Student: The target is a cupin type-2 domain-containing protein from Mycobacteriaceae, possibly just one domain of it.

Target sequence: MNTEHRPSDSTDKLPPEVAEAFASVIRFRDIRPAWQQGGGGDNARHIPLYKYTDKADSDFAGGTPARLESKEIRLTTGVLAPGEGARFHSHTTEELMFVASGSWIVFFDEEEKYKVHLEPMDAILVPANLKRGWRNVGQTIGCFLNISSVHDEMAVASCAVGAEDS

Starting minibinder, 86 residues: MSVKLKGLEVDVYAARFPNGGITHIFVHADYQGKEYLFVFESKDDEITFLDVSPNVDVSDETIEKLKEYIREQYENKKIKELDLVD

Backbone model:
């Protein structure tokens, strides 16, 4: 099949801002998944996250390095089976969750009494410190994107089922 | 659905992306009394072990049995795949 063409030896001739832009491309195939403990209660499984960007030395999602370092933006995606979701948790900064595929709920209590449904192309901007969880409630594997500050800290909000020490 | 494999209880699903050629395969397994997530990569019909979380020393024999299980699940059409826009 097609061979990859290498940049010319004259990379010094690119304007610095163009060289930086080209180096900023993130391709899915270059990302090995990171891991996070799944939800409390019935969602105790580890779930895969793809870390597109994060700060250096982040301990988020087990400390796996993101594909590209960012000083401002954490971008992760999750690919989860029906029934899988996040622990009931909070973040110290805002988090934007965007649904790329699948059918999801975002819930605001451990019993999932207060919740919203999100479908593909929907998003929610979750305020800082608001406790929430989310779960794939569709019949297919679903994908979402989470965007937040690299300065964010996550706190697990429930200890009812096997909170992990890390 | 869960299946035991040498003391493992196994669930499998996959993500296939529109740029072709690569599929990530996720296997939730109970191994040695704890739950782990194994990740494999399928490319050109070859399945390669990528990682396990939490990190644990897993024998080559166990890895090969998981690959065999994955192939069976594909043949039986039991692997749910990510439904992405084309």
């Amino acid at each position: 099949m097609n061979t990859e063409h290498r940049p010319s030896d004259s990379t010094d001739k690119l304007p610095p801002e163009v060289a930086e832009a080209f180096a900023s491309v993130i391709r899915f195939r270059d990302i090995r998944p990171a891991w996070q403990q799944g939800g409390g209660g019935d969602n105790a499984r580890h779930i895969p996250l793809y870390k597109y960007t994060d700060k250096a030395d982040s301990d988020f999602a087990g400390g796996t390095p993101a594909r590209l370092e960012s000083k401002e933006i954490r971008l992760t995606t999750g690919v989860l089976a029906p029934g899988e979701g996040a622990r009931f948790h909070s973040h110290t900064t805002e988090e934007l969750m965007f649904v790329a595929s699948g059918s999801w709920i975002v819930f605001f209590d451990e019993e999932e009494k207060y919740k919203v449904h999100l479908e593909p192309m929907d998003a929610i901007l979750v305020p800082a410190n608001l406790k929430r969880g989310w779960r794939n409630v569709g019949q297919t594997i679903g994908c979402f994107l989470n965007i937040s500050s690299v300065h964010d800290e996550m706190a697990v909000a429930s200890c009812a089922v096997g909170a992990e020490d890390s | 659905m869960s299946v035991k494999l040498k003391g493992l209880e196994v669930d499998v699903y996959a993500a296939r992306f529109p740029n072709g050629g690569i599929t990530h395969i996720f296997v939730h397994a109970d191994y040695q009394g704890k739950e782990y997530l194994f990740v494999f990569e399928s490319k050109d019909d070859e399945i390669t072990f990528l990682d396990v979380s939490p990190n644990v020393d897993v024998s080559d024999e166990t890895i090969e049995k998981l690959k065999e299980y994955i192939r069976e699940q594909y043949e039986n059409k039991k692997i749910k795949e990510l439904d992405l826009v084309d």

What is the site like?

Tutor: It spans target strands and loops, with nonpolar surfaces at Pro33, Pro48, Val79 and Ile141, rings at Phe28, Trp35, His46 and Tyr50, and positive charges at Arg29 and Arg45. Every structure we discuss, and every gain, loss or tie, is computed rather than measured. Each candidate is built on and compared with the best design so far, the reference.

Student: Describe the change in predicted affinity resulting from Ile22Trp/Phe26Trp/His28Asn/Lys80Glu.

Tutor: Predicted affinity falls. In the reference, binder Phe26 lies against target Pro33, Pro48 and Tyr50, while binder His28 hydrogen-bonds to target Glu84. Tryptophan may crowd that patch, but the candidate cannot be placed reliably, and no single edit can be blamed.

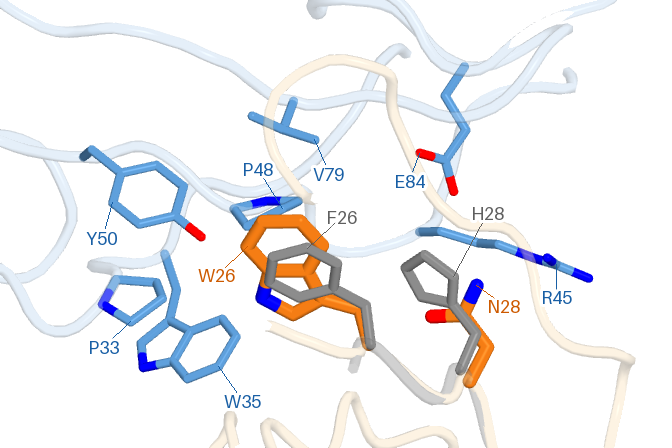
Phe26Trp/His28Asn overlaid on the reference pose, with old side chains gray, new ones orange, and target residues including Pro33, Pro48, Tyr50 and Glu84 blue. Only one of the repeated predictions is pictured each time, with dashes for its possible hydrogen bonds; the discussion ignores those that don't recur across predictions.

Student: What happens to affinity when Asp11Asn/Pro54Ile is introduced?

Tutor: Computed affinity falls. Binder Asp11 forms a salt bridge with target Arg45, and binder Pro54 rests on target His46. Neutral asparagine cannot keep that charge pairing, which may contribute, though the new arrangement is uncertain.

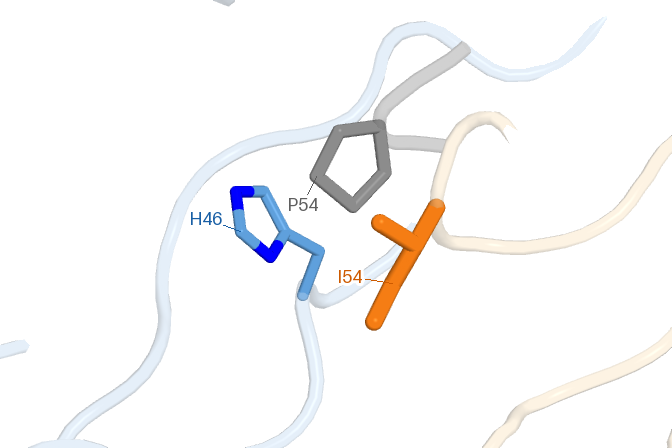
Pro54Ile beside target His46.

Student: What's the verdict on Val52Ser?

Tutor: Unfavourable, with weaker predicted binding. Binder Val52 has no consistent target contact, and the candidate has no dependable pose. Valine suits strands better than serine, so the cost may lie in the binder's own structure.

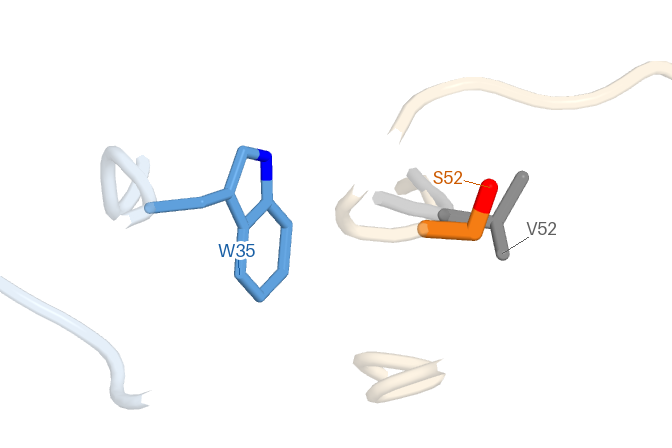
Val52Ser overlaid on the reference pose near target Trp35.

Student: True or false: Ala15Phe/Phe17Arg/Glu35Asn/Leu50Ile would cost some binding.

Tutor: True, a loss is predicted. The edits remove binder Phe17's ring from target Phe28 and the charge that pairs binder Glu35 with target Arg45. They also add bulk near target Val79. Any of these could matter, as the new contacts are unresolved.

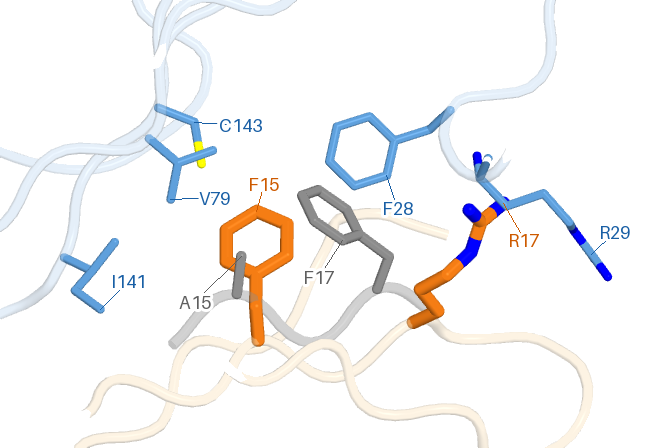
Phe17Arg/Ala15Phe near target Phe28, Arg29 and Val79.

Student: Might the Glu81His candidate be expected to bind more poorly?

Tutor: No; predicted binding is similar, though its placement is doubtful. Binder Glu81 only grazes target Ile141, so there may be little to lose. The reference stays.

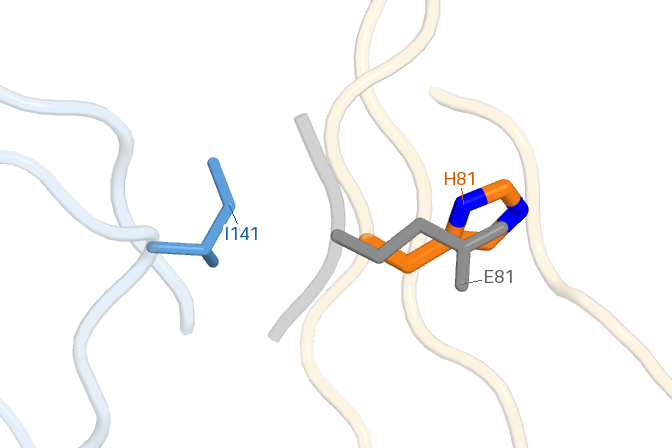
Glu81His beside target Ile141.

Student: Is Tyr13Gln/Phe17Trp/Val39Met/Asp83Leu something I'd regret ordering, binding-wise?

Tutor: Probably; modelled binding gets worse. Binder Tyr13 lies against target Val79, Ala81 and Ile141 and hydrogen-bonds to that valine's backbone. Glutamine can hydrogen-bond but lacks the broad ring. That is a plausible cause, unproven with four edits and no trustworthy pose.

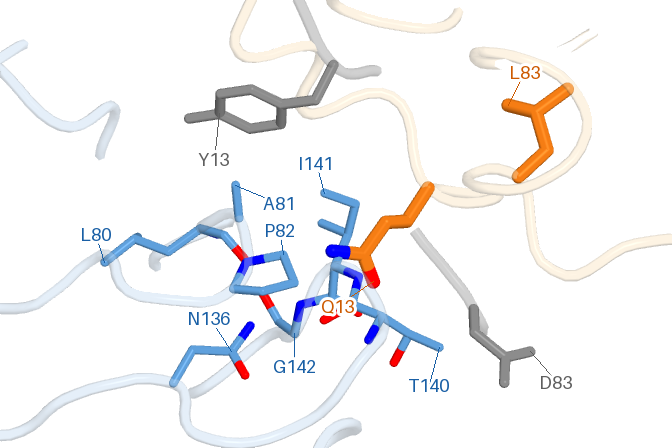
Tyr13Gln/Asp83Leu overlaid on the reference pose near target Leu80, Ala81 and Ile141.

Student: Describe the predicted effect of Leu82Ile.

Tutor: Predicted affinity falls. Binder Leu82 nestles among target Val79, Ile141, Gly142 and Cys143. Isoleucine is similarly hydrophobic but branches nearer the backbone, so shape probably matters here, although where it settles is unclear.

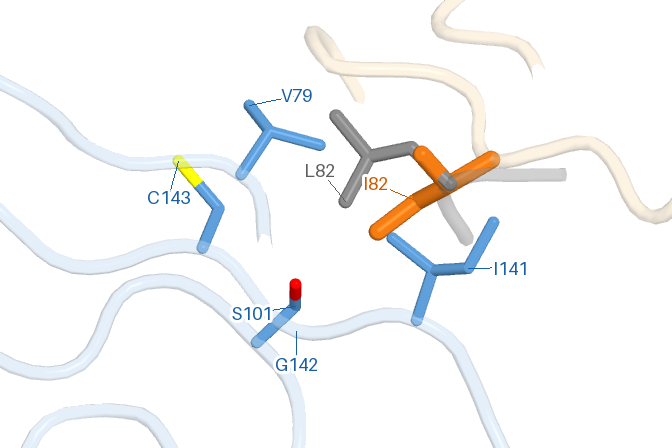
Leu82Ile among target Val79, Ile141, Gly142 and Cys143.

Student: What happens to affinity with Ser53Pro?

Tutor: Predicted affinity holds steady. Proline gives up serine's hydrogen bond to target His46 but rests against both that ring and target Trp35. Elsewhere, new packing, such as binder Tyr13 on target Pro82, may offset losses that include binder Asp11's salt bridge. The edit is not kept.

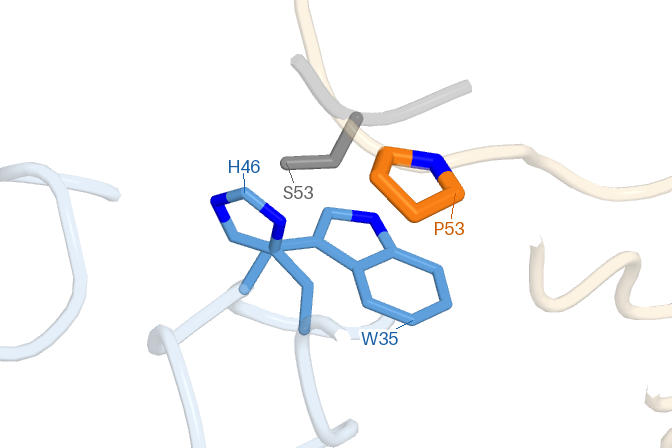
Ser53Pro beside target Trp35 and His46.

Student: What's the verdict on His28Ile/Lys80Phe?

Tutor: Unfavourable: computed binding weakens. Binder His28 touches target Arg45 and hydrogen-bonds to target Glu84, a bond isoleucine's side chain cannot make. Binder Lys80's contact with target Ile141 may also suffer, but the candidate's geometry is too uncertain to tell.

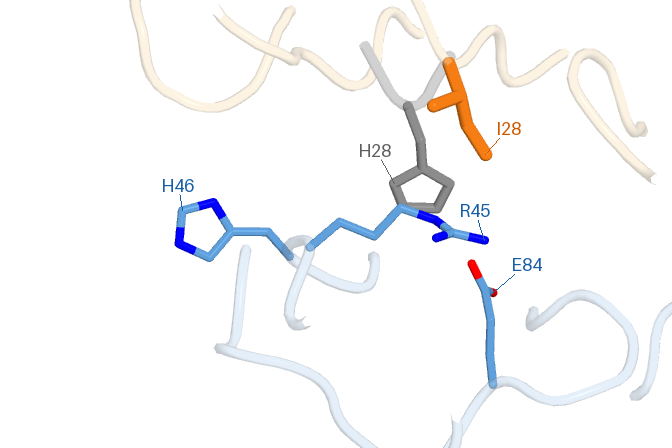
His28Ile near target Arg45, His46 and Glu84.

Student: True or false: Glu35Ala/Leu82Asp/Asp83Tyr/Leu84Met would cost some binding.

Tutor: True, binding is predicted to drop. Alanine cannot maintain binder Glu35's salt bridge to target Arg45, and aspartate puts a charge where binder Leu82 meets nonpolar target Val79 and Ile141. Both look costly, though no reliable pose confirms either.

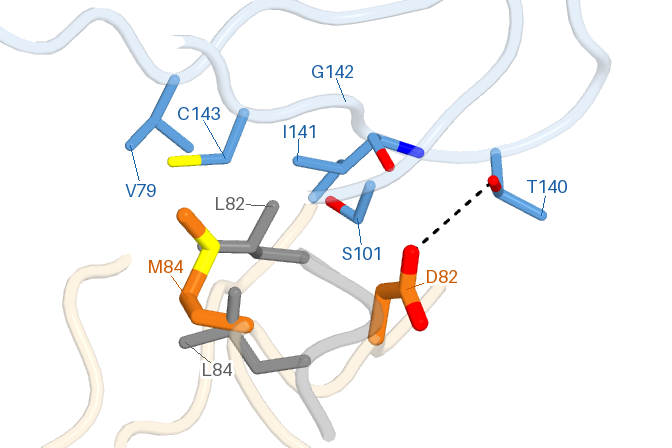
Leu82Asp/Leu84Met near target Val79, Ser101, Ile141 and Cys143.

Student: Might Asn19Leu/Gly20Ala/Ile22Thr/Asp83Tyr be expected to bind more poorly?

Tutor: No; similar binding is expected. Binder position 22 loses contact with target Arg29 while the new Ala20 picks it up, perhaps an even trade. Neither Leu19 nor Tyr83 of the binder engages the target consistently. The starting design remains the reference.

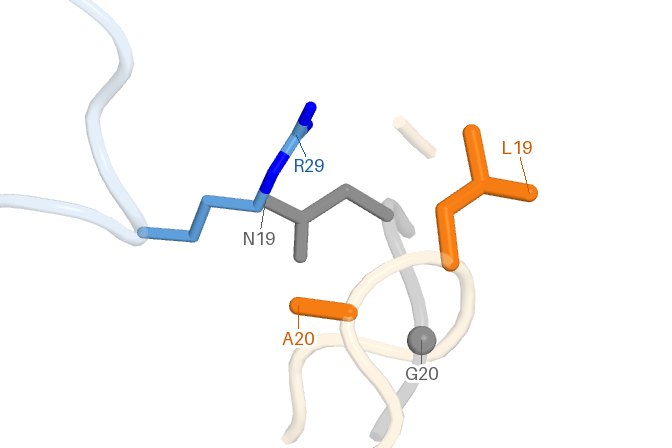
Gly20Ala/Asn19Leu near target Arg29, with the old binder overlaid on the new pose.

Student: Would I regret ordering Pro54Asp?

Tutor: No, it improves predicted binding. Proline rests on target His46, whereas aspartate only brushes it and target Trp35. However, binder Glu35 now hydrogen-bonds to that histidine's backbone and side chain, giving up its salt bridge to target Arg45, and binder Ser53 packs against the histidine too. Removing proline's constraint may let these neighbours settle. This candidate becomes the reference.

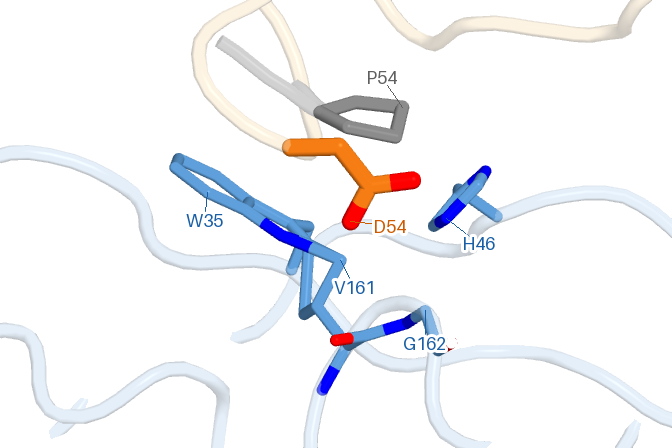
Pro54Asp near target Trp35 and His46.

Student: Describe the change in predicted affinity from Val52Phe.

Tutor: Predicted affinity falls sharply. Binder Val52 now just skims target Trp35, and phenylalanine leaves no credible pose. Since both a small polar replacement and a large aromatic one lose, valine's size and shape may support this strand.

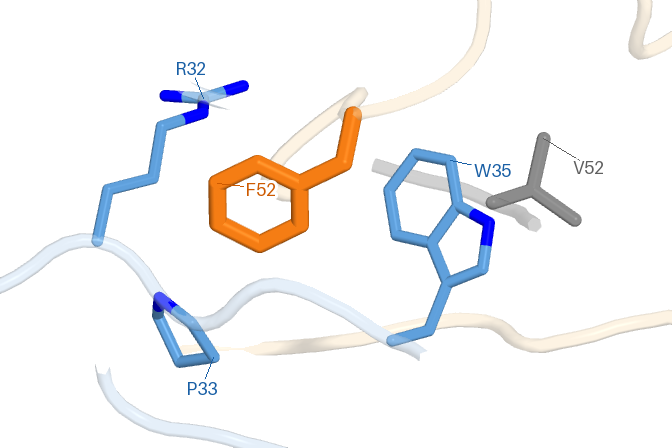
Val52Phe overlaid on the reference pose near target Arg32, Pro33 and Trp35.

Student: What happens to affinity when Val10Met/His28Tyr/Glu75Lys/Leu84Ile is introduced?

Tutor: Modelled affinity rises. The longer binder Met10 reaches target Ala81 and Pro82, where valine had no steady contact. Binder Tyr28 stays against target Arg45 and swaps histidine's hydrogen bond to target Glu84 for one to the target's His46 backbone. Binder Glu35 also regains its salt bridge.

Binder Ile84 touches target Phe28 as leucine did, and binder Lys75 makes no lasting contact. Met10 and Tyr28 look the likelier contributors, but neither is isolated. All four edits enter the reference.

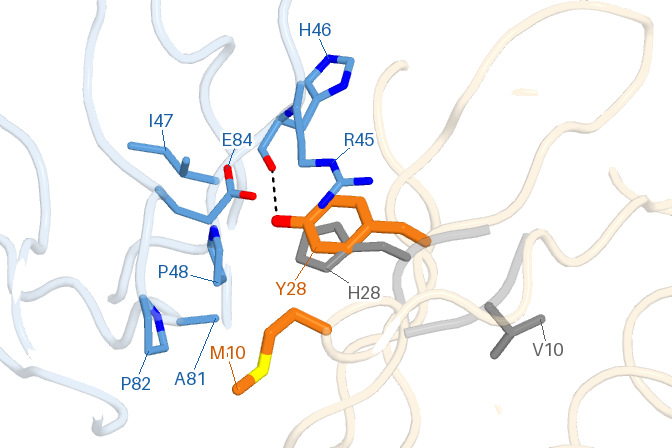
His28Tyr/Val10Met near target Arg45, His46, Ala81 and Pro82.

Student: What's the verdict on Phe49Tyr/Asp60Glu?

Tutor: Favourable: predicted binding improves. Binder position 49 is in a strand and 60 in a helix, and neither holds onto the target before or after, so the contacts don't explain the gain. Both edits carry forward.

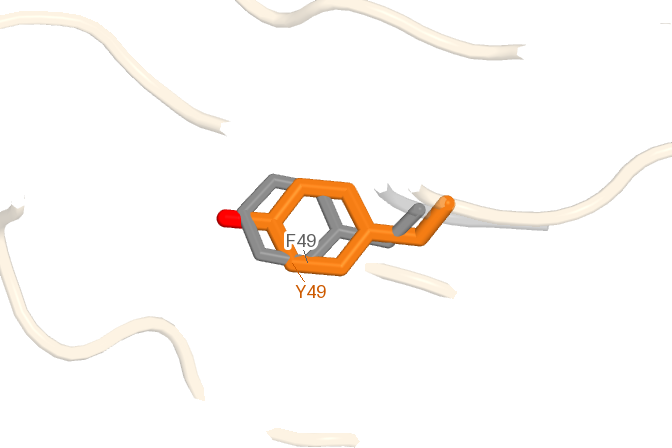
Phe49Tyr, with no target residue close enough to draw.

Student: True or false: Phe26Val/Tyr28Asp/Leu50Trp/Ser53Thr would cost some binding.

Tutor: True, and the predicted loss is large. Two binder rings disappear: Phe26, which covers target Pro33, Pro48 and Tyr50, and Tyr28, which reaches the target's His46 backbone. Shorter side chains probably cannot span those gaps, though the pose is unresolved and the other edits may contribute.

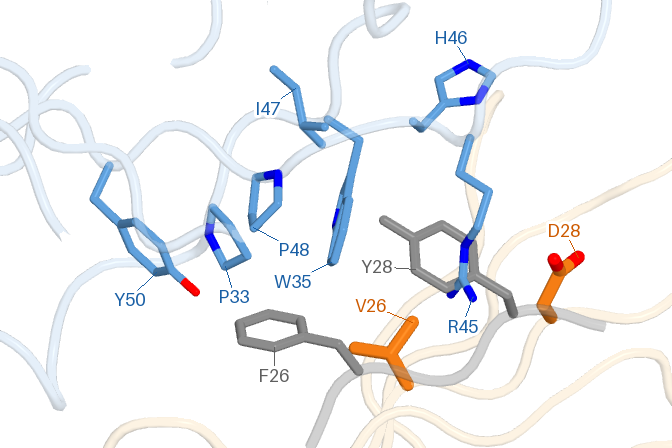
Tyr28Asp/Phe26Val near target Pro33, Arg45, His46, Pro48 and Tyr50.

Student: Might Phe26Ile/Leu50Lys/Ser53Trp/Asp54Asn be expected to bind more poorly?

Tutor: Yes, much poorer binding is expected. Binder Phe26 again loses its ring, and bulky tryptophan replaces the small serine fitted against target Trp35 and His46. Lost packing and crowding are both plausible, but there is no dependable structure to check.

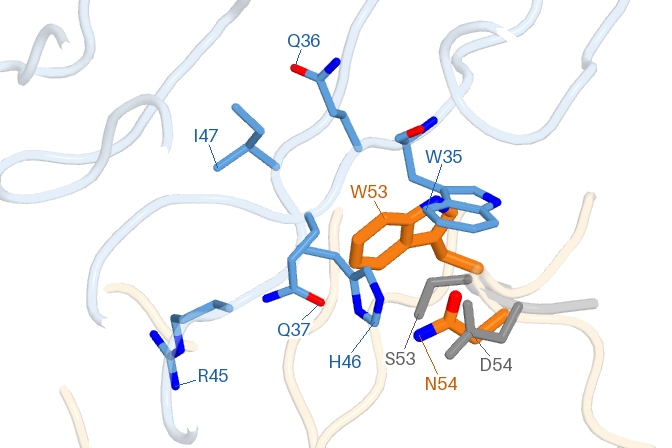
Ser53Trp/Asp54Asn overlaid on the reference pose near target Trp35, Gln37 and His46.

Student: Is Ala15Leu something I'd regret ordering?

Tutor: Probably; predicted binding gets far worse. Leucine presses against target Tyr50 and Val79, which alanine scarcely reaches. Meanwhile, binder Tyr13 loses its packing against target Val79 and Leu80, and binder Phe17 loses target Tyr50. The added bulk seems to displace more useful neighbours, and alanine stays.

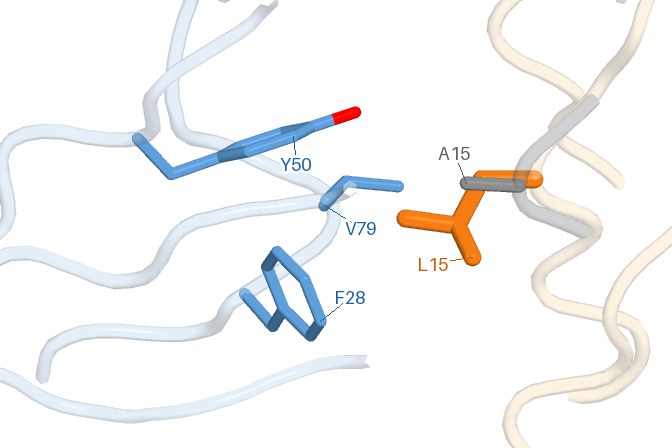
Ala15Leu near target Phe28, Tyr50 and Val79.

Student: Which design comes out best overall?

Tutor: The one carrying Val10Met/His28Tyr/Phe49Tyr/Pro54Asp/Asp60Glu/Glu75Lys/Leu84Ile. Its predicted binding is far better than the starting design's, and its interface is confidently modelled.

Final sequence: MSVKLKGLEMDVYAARFPNGGITHIFVYADYQGKEYLFVFESKDDEITYLDVSDNVDVSEETIEKLKEYIREQYKNKKIKELDIVD

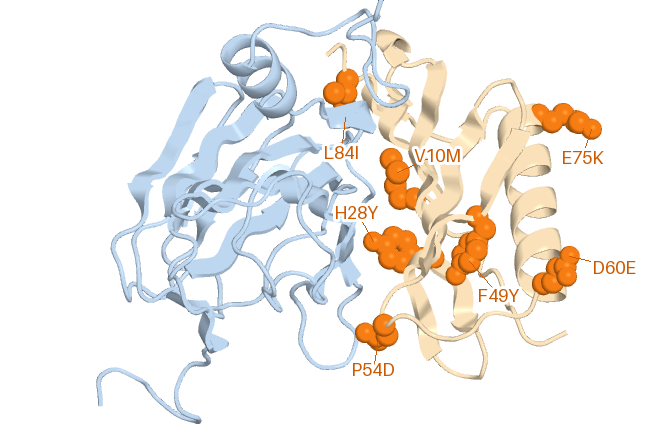
The whole final complex, with the target pale blue, the binder pale orange, and side chains that differ from the start as orange spheres.

Student: So what does this target want from a binder?

Tutor: The predictions favor a sheet face rich in aromatic rings. Binder Tyr13 covers target Val79 through Ala81, binder Phe17 meets target Phe28 and Tyr50, and binder His24 and Phe26 share target Pro33 and Tyr50. Around them sit hydrophobic side chains: binder Met10 at target Pro82, binder Leu37 at target Pro48, and binder Leu82 at target Ile141.

The favored design also hydrogen-bonds to the target's backbone, through binder Tyr13, Tyr28 and the main chain of Leu50. Acidic binder residues meet the arginines, with Asp11 and Glu35 at target Arg45 and Asp86 at target Arg29. Near target His46, the predictions favor a compact residue at binder position 53 and aspartate over proline at 54.

They argue against enlarging binder Ala15, replacing binder Val52 or changing the branching of binder Leu82. Removing the central rings or the acids facing target Arg45 also looks unfavourable, though that evidence comes only from combined edits. An added contact appears to help only if the surrounding residues can still pack well.